Biochemist: The starting design is a nanobody against a putative zinc ribbon domain-containing protein from Bacillota, possibly just one domain of it.

The target: MKKYKNCQSCGMPFSKDAKDGGTEKNGEKSTRYCSHCYENGAFTLPHITVDGMKQIVENKIVSFGFPRFLSKFFTRSIHKLERWSGTPNKTKRL

The starting nanobody: QVQLQESGGGLVQPGGSLRLSCAASGFTLKDYFMNWVRQAPGEGREWVSSIDPSGGNTYYADSVKGRFTIARDNVKNTLYLLMDSLKSDDTAVYYCARMRLGPDDFSYDVPSWGQGTQVTVSS

Folding the sequences together gives this model.
Amino acid sequence: MKKYKNCQSCGMPFSKDAKDGGTEKNGEKSTRYCSHCYENGAFTLPHITVDGMKQIVENKIVSFGFPRFLSKFFTRSIHKLERWSGTPNKTKRL
Amino acid sequence: QVQLQESGGGLVQPGGSLRLSCAASGFTLKDYFMNWVRQAPGEGREWVSSIDPSGGNTYYADSVKGRFTIARDNVKNTLYLLMDSLKSDDTAVYYCARMRLGPDDFSYDVPSWGQGTQVTVSS
């Protein structure tokens, strides 16, 4: 059961995550984090900064063929996600 | 369900013109960054043009600037690419793509894509 429409680490919509979320230690699906960001109860990149996450997302968008200047529109609100802000944020909740 | 359906492609001679259409359903087109991206055989995807949701700003790759025009009809929920002065280098499958760039949303992994429409420019 998801608490948000999107991953609270990278912003990816759960509807786009083929694995329907990352995994907790007990194997259950995360309610907050996608399969790219979260595995076995821990972040896959536990020490990355919010700026580092922005860079990863921007690089992925560029890999789809988009220019880098447009990719920044997709990352402007990453700092508001729960992983980085420490509080529930304005991203769409379910 | 989000759906994008491109049409209007075809075979044209160099210097010719085409209008591509992308009919959108399952979402309100004006609320998103909408994009045209093309892919020639054996190449990666190449961004062509975008139109943003607010302000109606348009953006073009240098390779198409002055020749292509992106347009949006919010009543018909349809995106257009008006292509003039076509060159052989413009030969590609053209995709309409929605980026999830609403006020509080973004897309990370997979933009929503249509199936593409083939444009072939040959003498």

How does it sit?

Structural biologist: The structures and every gain or loss in binding are computed, with no measurement to confirm them. Numbering runs sequentially along each chain, not by an antibody scheme.

The nanobody covers a hydrophobic patch. Its Asn35, Val37, Trp47 and Trp113 surround target Phe66, and Trp47 makes a backbone hydrogen bond with target Gly65. Phe33 in CDR1 rests on the target's helical Leu70 and Phe73. In CDR3, Tyr108 lies against target Cys10, Met12, Val57 and Lys60, while Asp105 forms a salt bridge with target Lys92.

Biochemist: Call the best design so far the incumbent, with each step made from it. What does M99L in CDR3 do?

Structural biologist: Predicted binding is essentially unchanged, so the start remains the incumbent. Met99 touches target Ile61, Phe66 and Phe74. The shorter leucine loses Ile61 but keeps both rings, which apparently suffices.

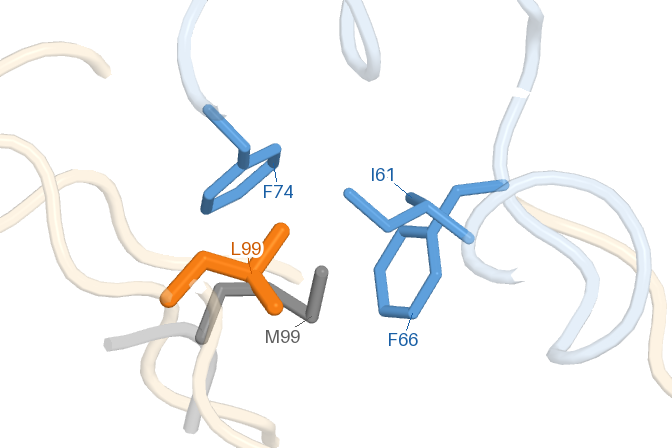
M99L is shown with target Ile61, Phe66 and Phe74, the old side chain in gray, the new in orange and the target's residues in blue. Here and below, any dashes link polar atoms that lie close in one sampled model; some don't hold up in repeat predictions, and the text doesn't count them.

Biochemist: And F106M/Y108R, further along CDR3?

Structural biologist: It scores level with the incumbent and is not kept. Phe106 originally touches target Leu81, and Tyr108 a largely nonpolar site. Neither replacement can be placed reliably, so contacts cannot explain the tie.

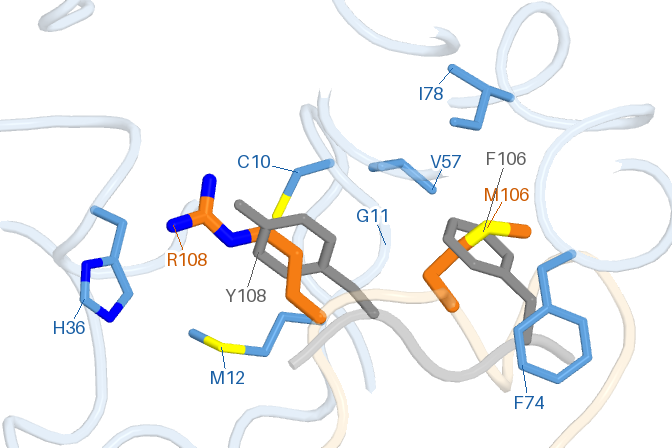
F106M/Y108R is shown with target residues including Cys10, Met12, Val57 and Phe74.

Biochemist: What about R100P/F106Y/Y108W?

Structural biologist: Again the score barely moves, and the incumbent stays. Binder Arg100 starts against target Pro13, near the like charge of Lys92, but the variant's pose is too uncertain to interpret.

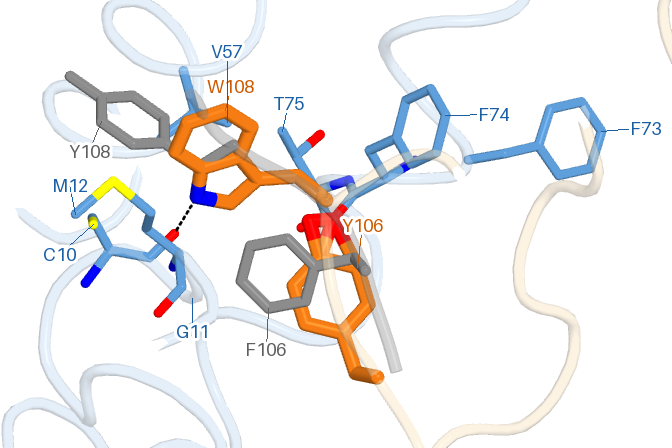
Y108W and F106Y appear with target residues including Met12, Val57, Phe73 and Phe74.

Biochemist: How does P103Q/D105E/P111Y fare?

Structural biologist: It is expected neither to help nor to hurt, and is dropped. Gln103 has no steady partner, Glu105 only grazes target Lys92 instead of forming the salt bridge, and Tyr111 keeps target Phe64 while trading Phe66 for Lys16. Binder Asp109 gains a salt bridge to that lysine, so gains and losses may cancel.

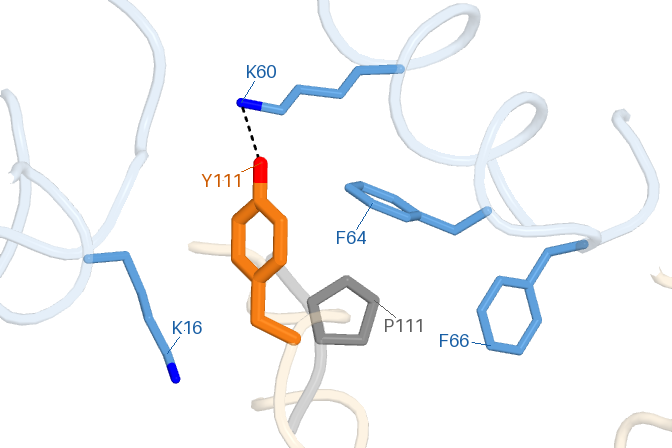
P111Y is shown with target Lys16, Lys60, Phe64 and Phe66.

Biochemist: What if two rings gain hydroxyls, with F33Y/F106Y?

Structural biologist: The result ties with the incumbent, which stays. Tyr33 keeps target Leu70 but loses Phe73, and Tyr106 shifts from target Leu81 to Ser77, Lys80 and Asn89. Those more polar neighbors bring no predicted advantage.

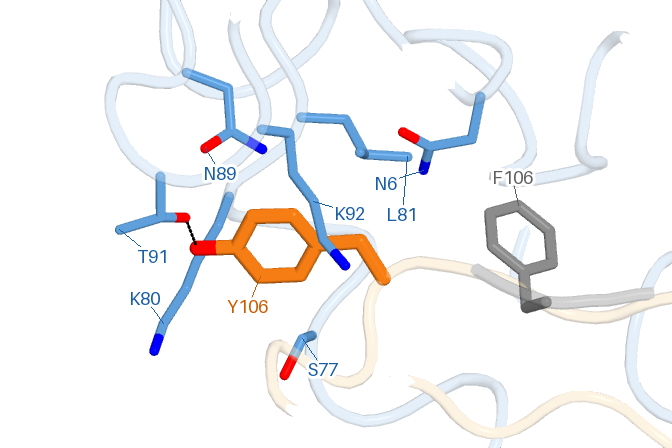
F106Y is shown near target Ser77, Lys80, Leu81 and Asn89, with the old binder laid onto the new pose.

Biochemist: And the CDR3 charge reversal D109K?

Structural biologist: Predicted binding is about the same, and aspartate remains. Asp109 rests on target Met12, whereas lysine merely brushes Cys10, Gly11, Pro13 and Phe64. Charge here seems to matter little in this design.

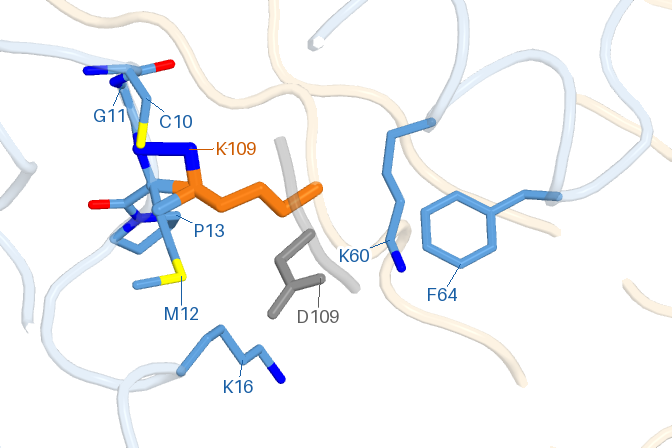
D109K appears with target residues including Met12, Pro13, Lys16 and Phe64.

Biochemist: What comes of L101Y/D104E/Y108W?

Structural biologist: It is superior by the score and becomes the incumbent. Trp108 retains target Met12, Val57 and Lys60, adds Gly11, Ile61 and Phe64, and hydrogen-bonds to the Cys10 backbone. Binder Ser107 gains a hydrogen bond to target Asn6. Tyr101 covers target Phe73 and Phe74 just as leucine does, and Glu104 stays peripheral. The indole's broad face and NH donor plausibly suit this site, but the substitution is not isolated, and it also appears in an earlier tie.

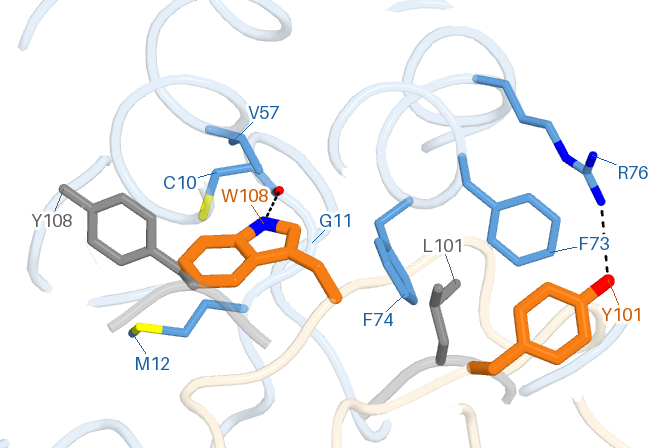
Y108W and L101Y are shown near target Cys10, Met12, Val57, Phe73 and Phe74, with the old binder laid onto the new pose.

Biochemist: From there, D52M/M99L/F106G?

Structural biologist: This scores above the incumbent, and all three carry forward. In CDR2, Met52 reaches target Phe73, where aspartate has no stable contact. Leu99 again gives up target Ile61. Gly106 sheds the ring lying against target Ser77, Lys80, Asn89 and Thr91, while binder Asp105 gains a backbone hydrogen bond with target Asn89 and binder Ser107 loses its bond. New hydrophobic contact, a resettled loop, or both could be responsible.

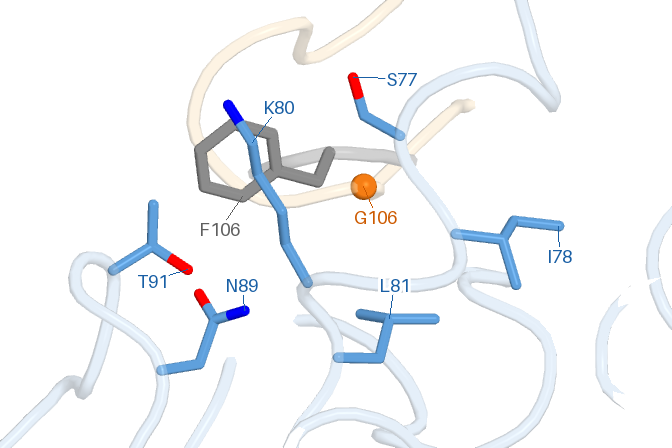
F106G is shown with target Ser77, Ile78, Lys80, Leu81, Asn89 and Thr91.

Biochemist: What does G55D/V110L do?

Structural biologist: Predicted binding is improved, giving a new incumbent. Position 55 in CDR2 has no lasting target contact either way. Leu110 in CDR3 meets target Lys16 and Phe64, like valine, and binder Trp47 recovers its backbone bond with target Gly65. Leucine may fit more snugly, though the two effects cannot be separated.

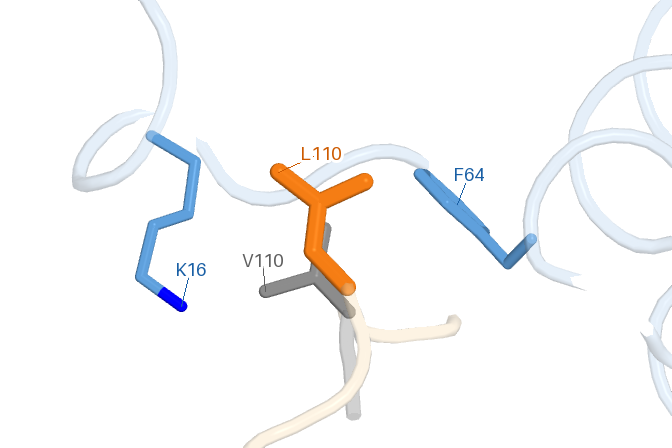
V110L is shown beside target Lys16 and Phe64.

Biochemist: Suppose two starting residues return, with G106F/W108Y?

Structural biologist: That is far inferior by the score and is rejected. Tyr108 loses tryptophan's hydrogen bonds with target Asn6 and Cys10, and its contact with Phe74. Phe106 touches more target than glycine, yet binder Pro103 and Asp105 lose backbone bonds with target Lys80 and Asn89, respectively. The added bulk may unseat the loop.

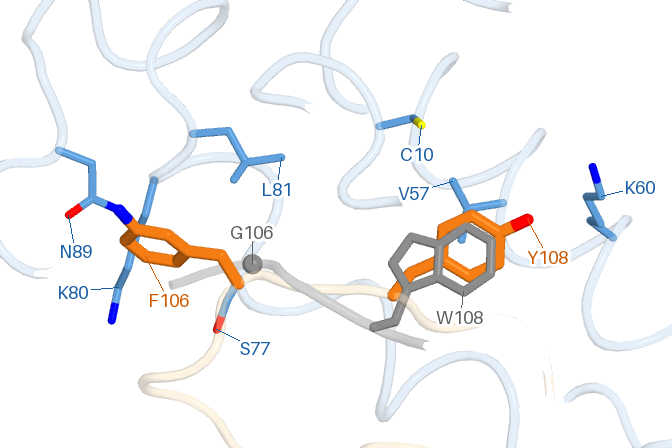
W108Y and G106F appear with target residues including Cys10, Val57, Lys80 and Asn89.

Biochemist: And K30R in CDR1?

Structural biologist: It makes no appreciable difference to the score and is not adopted. Neither side chain engages the target consistently.

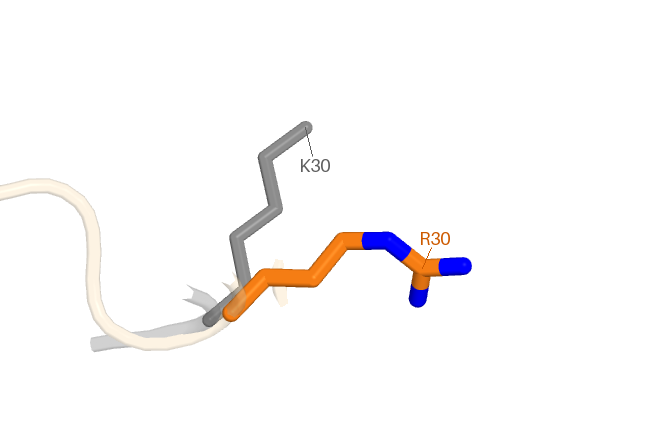
K30R is shown with no target residue close enough to draw.

Biochemist: How about F33I/G106Y?

Structural biologist: The pair is expected to hurt, so the incumbent stands. Ile33 keeps target Leu70 and Phe74 and adds Phe73. Tyr106 spreads over target Ser77, Lys80, Leu81, Asn89 and Thr91, but the same backbone bonds of binder Pro103 and Asp105 disappear. That recurrence suggests a ring at 106 obstructs this loop arrangement, although both steps include another substitution.

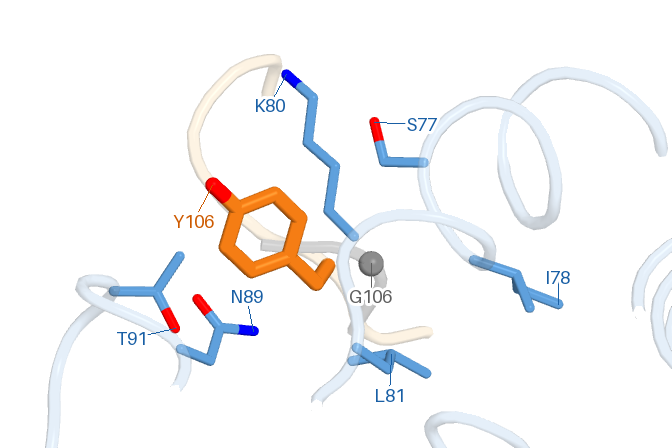
G106Y is shown with target Ser77, Ile78, Lys80, Leu81, Asn89 and Thr91.

Biochemist: What happens with R100A alone?

Structural biologist: It scores above the incumbent and replaces it. Both residues only skim target Phe74, so direct contacts offer no explanation. Removing a bulky positive side chain near a lysine-rich target may help. The earlier proline also removes that charge without a gain, but alongside other changes.

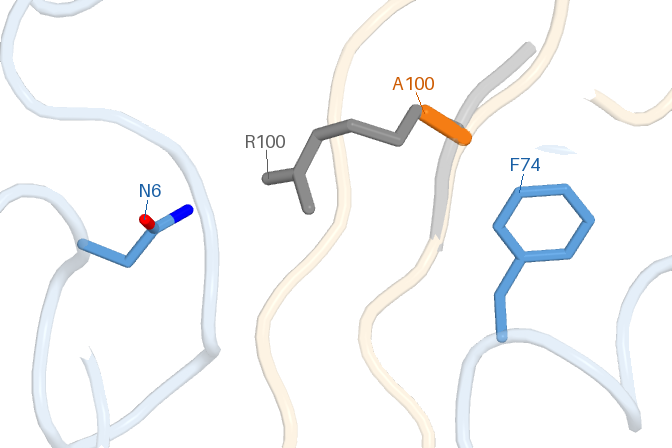
R100A is shown with target Asn6 and Phe74.

Biochemist: And L99R/D105Y?

Structural biologist: Predicted binding is sharply reduced, and both are discarded. In the incumbent, Leu99 sits against target Phe66 and Phe74, and Asp105 hydrogen-bonds with target Asn89 and Thr91. The variant has no dependable pose, so a charge buried among rings and a lost polar anchor are only possible causes.

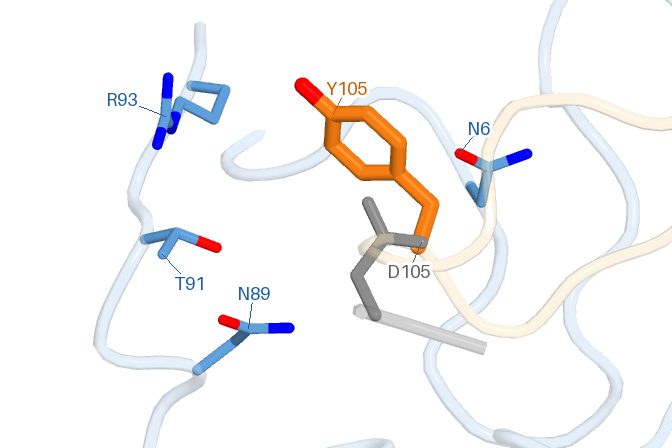
D105Y appears with target Asn6, Asn89, Thr91 and Arg93.

Biochemist: What about G102D in CDR3?

Structural biologist: It is expected to help and joins the incumbent. Glycine lightly touches target Ser77, and aspartate has no steady partner, so contacts do not account for the gain. General attraction to the basic target or a less flexible loop might.

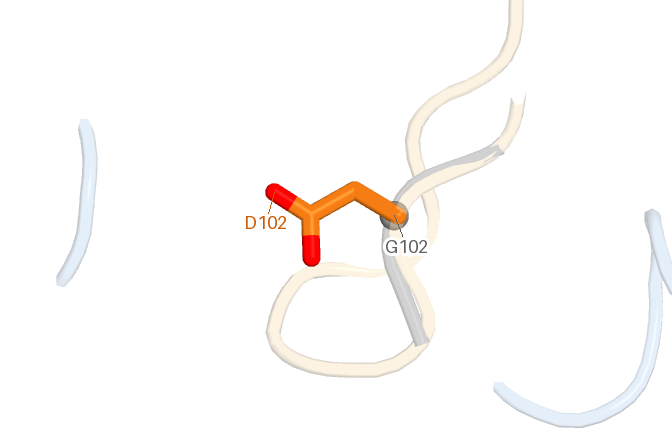
G102D is shown with no target residue near enough to draw.

Biochemist: How does D105E do on its own?

Structural biologist: It scores far below the incumbent, so aspartate stays. Glutamate keeps the backbone bond with target Asn89 and still touches Thr91, but loses the hydrogen bond to it. New bonds from binder Tyr101 to target Ser77 do not compensate. An extra methylene probably misplaces the carboxylate. The earlier tie involving D105E comes from a design with no Thr91 bond to lose.

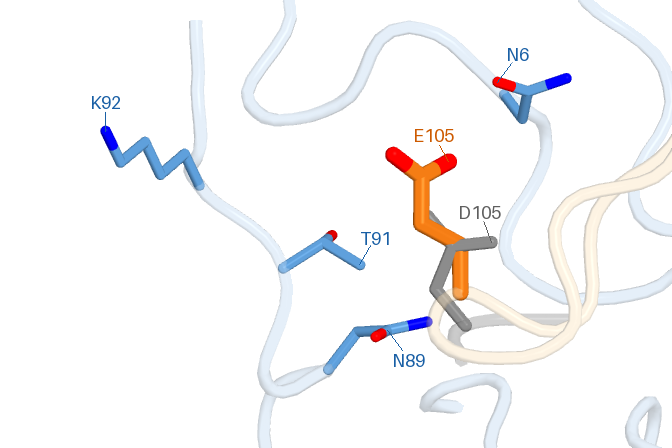
D105E is shown with target Asn6, Asn89, Thr91 and Lys92.

Biochemist: And F33I/L110P?

Structural biologist: That pair is inferior by the score and is set aside. Ile33 holds target Leu70 but loses Phe73. Pro110 keeps target Lys16 and Phe64 and adds Pro13, while binder Asp109 loses its salt bridge to Lys16. Either the smaller side chain at 33 or proline's constrained backbone could be the cause.

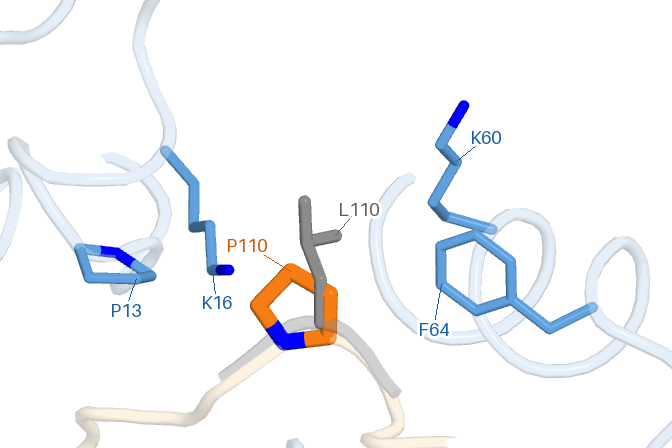
L110P appears with target Pro13, Lys16, Lys60 and Phe64.

Biochemist: What does N57I in CDR2 do?

Structural biologist: Predicted binding is effectively unchanged, and the incumbent stays. Neither residue makes steady contact, although binder Tyr59 picks up target Leu70.

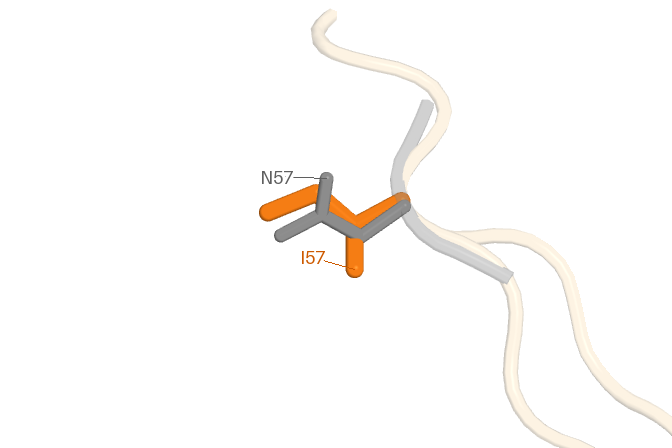
N57I is shown without target residues, as none lies close enough.

Biochemist: Which design is best overall?

Structural biologist: The incumbent carrying D52M/G55D/M99L/R100A/L101Y/G102D/D104E/F106G/Y108W/V110L. It scores far above the start, and its interface is predicted with confidence.

Its sequence: QVQLQESGGGLVQPGGSLRLSCAASGFTLKDYFMNWVRQAPGEGREWVSSIMPSDGNTYYADSVKGRFTIARDNVKNTLYLLMDSLKSDDTAVYYCARLAYDPEDGSWDLPSWGQGTQVTVSS

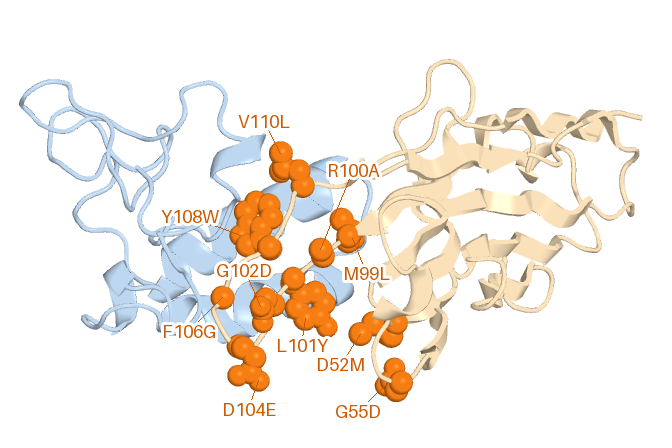
The whole final complex is shown with the target in pale blue, the binder in pale orange and the side chains that differ from the start as orange spheres.

Biochemist: So what does this target want from a binder?

Structural biologist: The predictions favor hydrophobic cover for its aromatic patch. Binder Val37, Trp47, Leu99, Pro111 and Trp113 enclose target Phe66, while binder Phe33, Met52 and Tyr101 share target Phe73, and binder Leu110 meets target Phe64. At binder position 108 they favor tryptophan, which combines packing on target Met12, Val57 and Ile61 with a hydrogen bond to the Cys10 backbone.

They also favor a CDR3 with glycine at 106, alanine at 100 and aspartate at 102 and 105, the last bonding to target Thr91. Binder Glu104 and Asp109 pair with target Lys90 and Lys16. Single substitutions support Ala100, Asp102 and Asp105, while the other preferences rest on combined changes or modelled contacts.

The clearest thing to avoid is lengthening Asp105 once its hydrogen bond is in place. With less certainty, the predictions also disfavor a ring at binder position 106, a return to tyrosine at 108, arginine at 99, tyrosine at 105, isoleucine at 33 and proline at 110.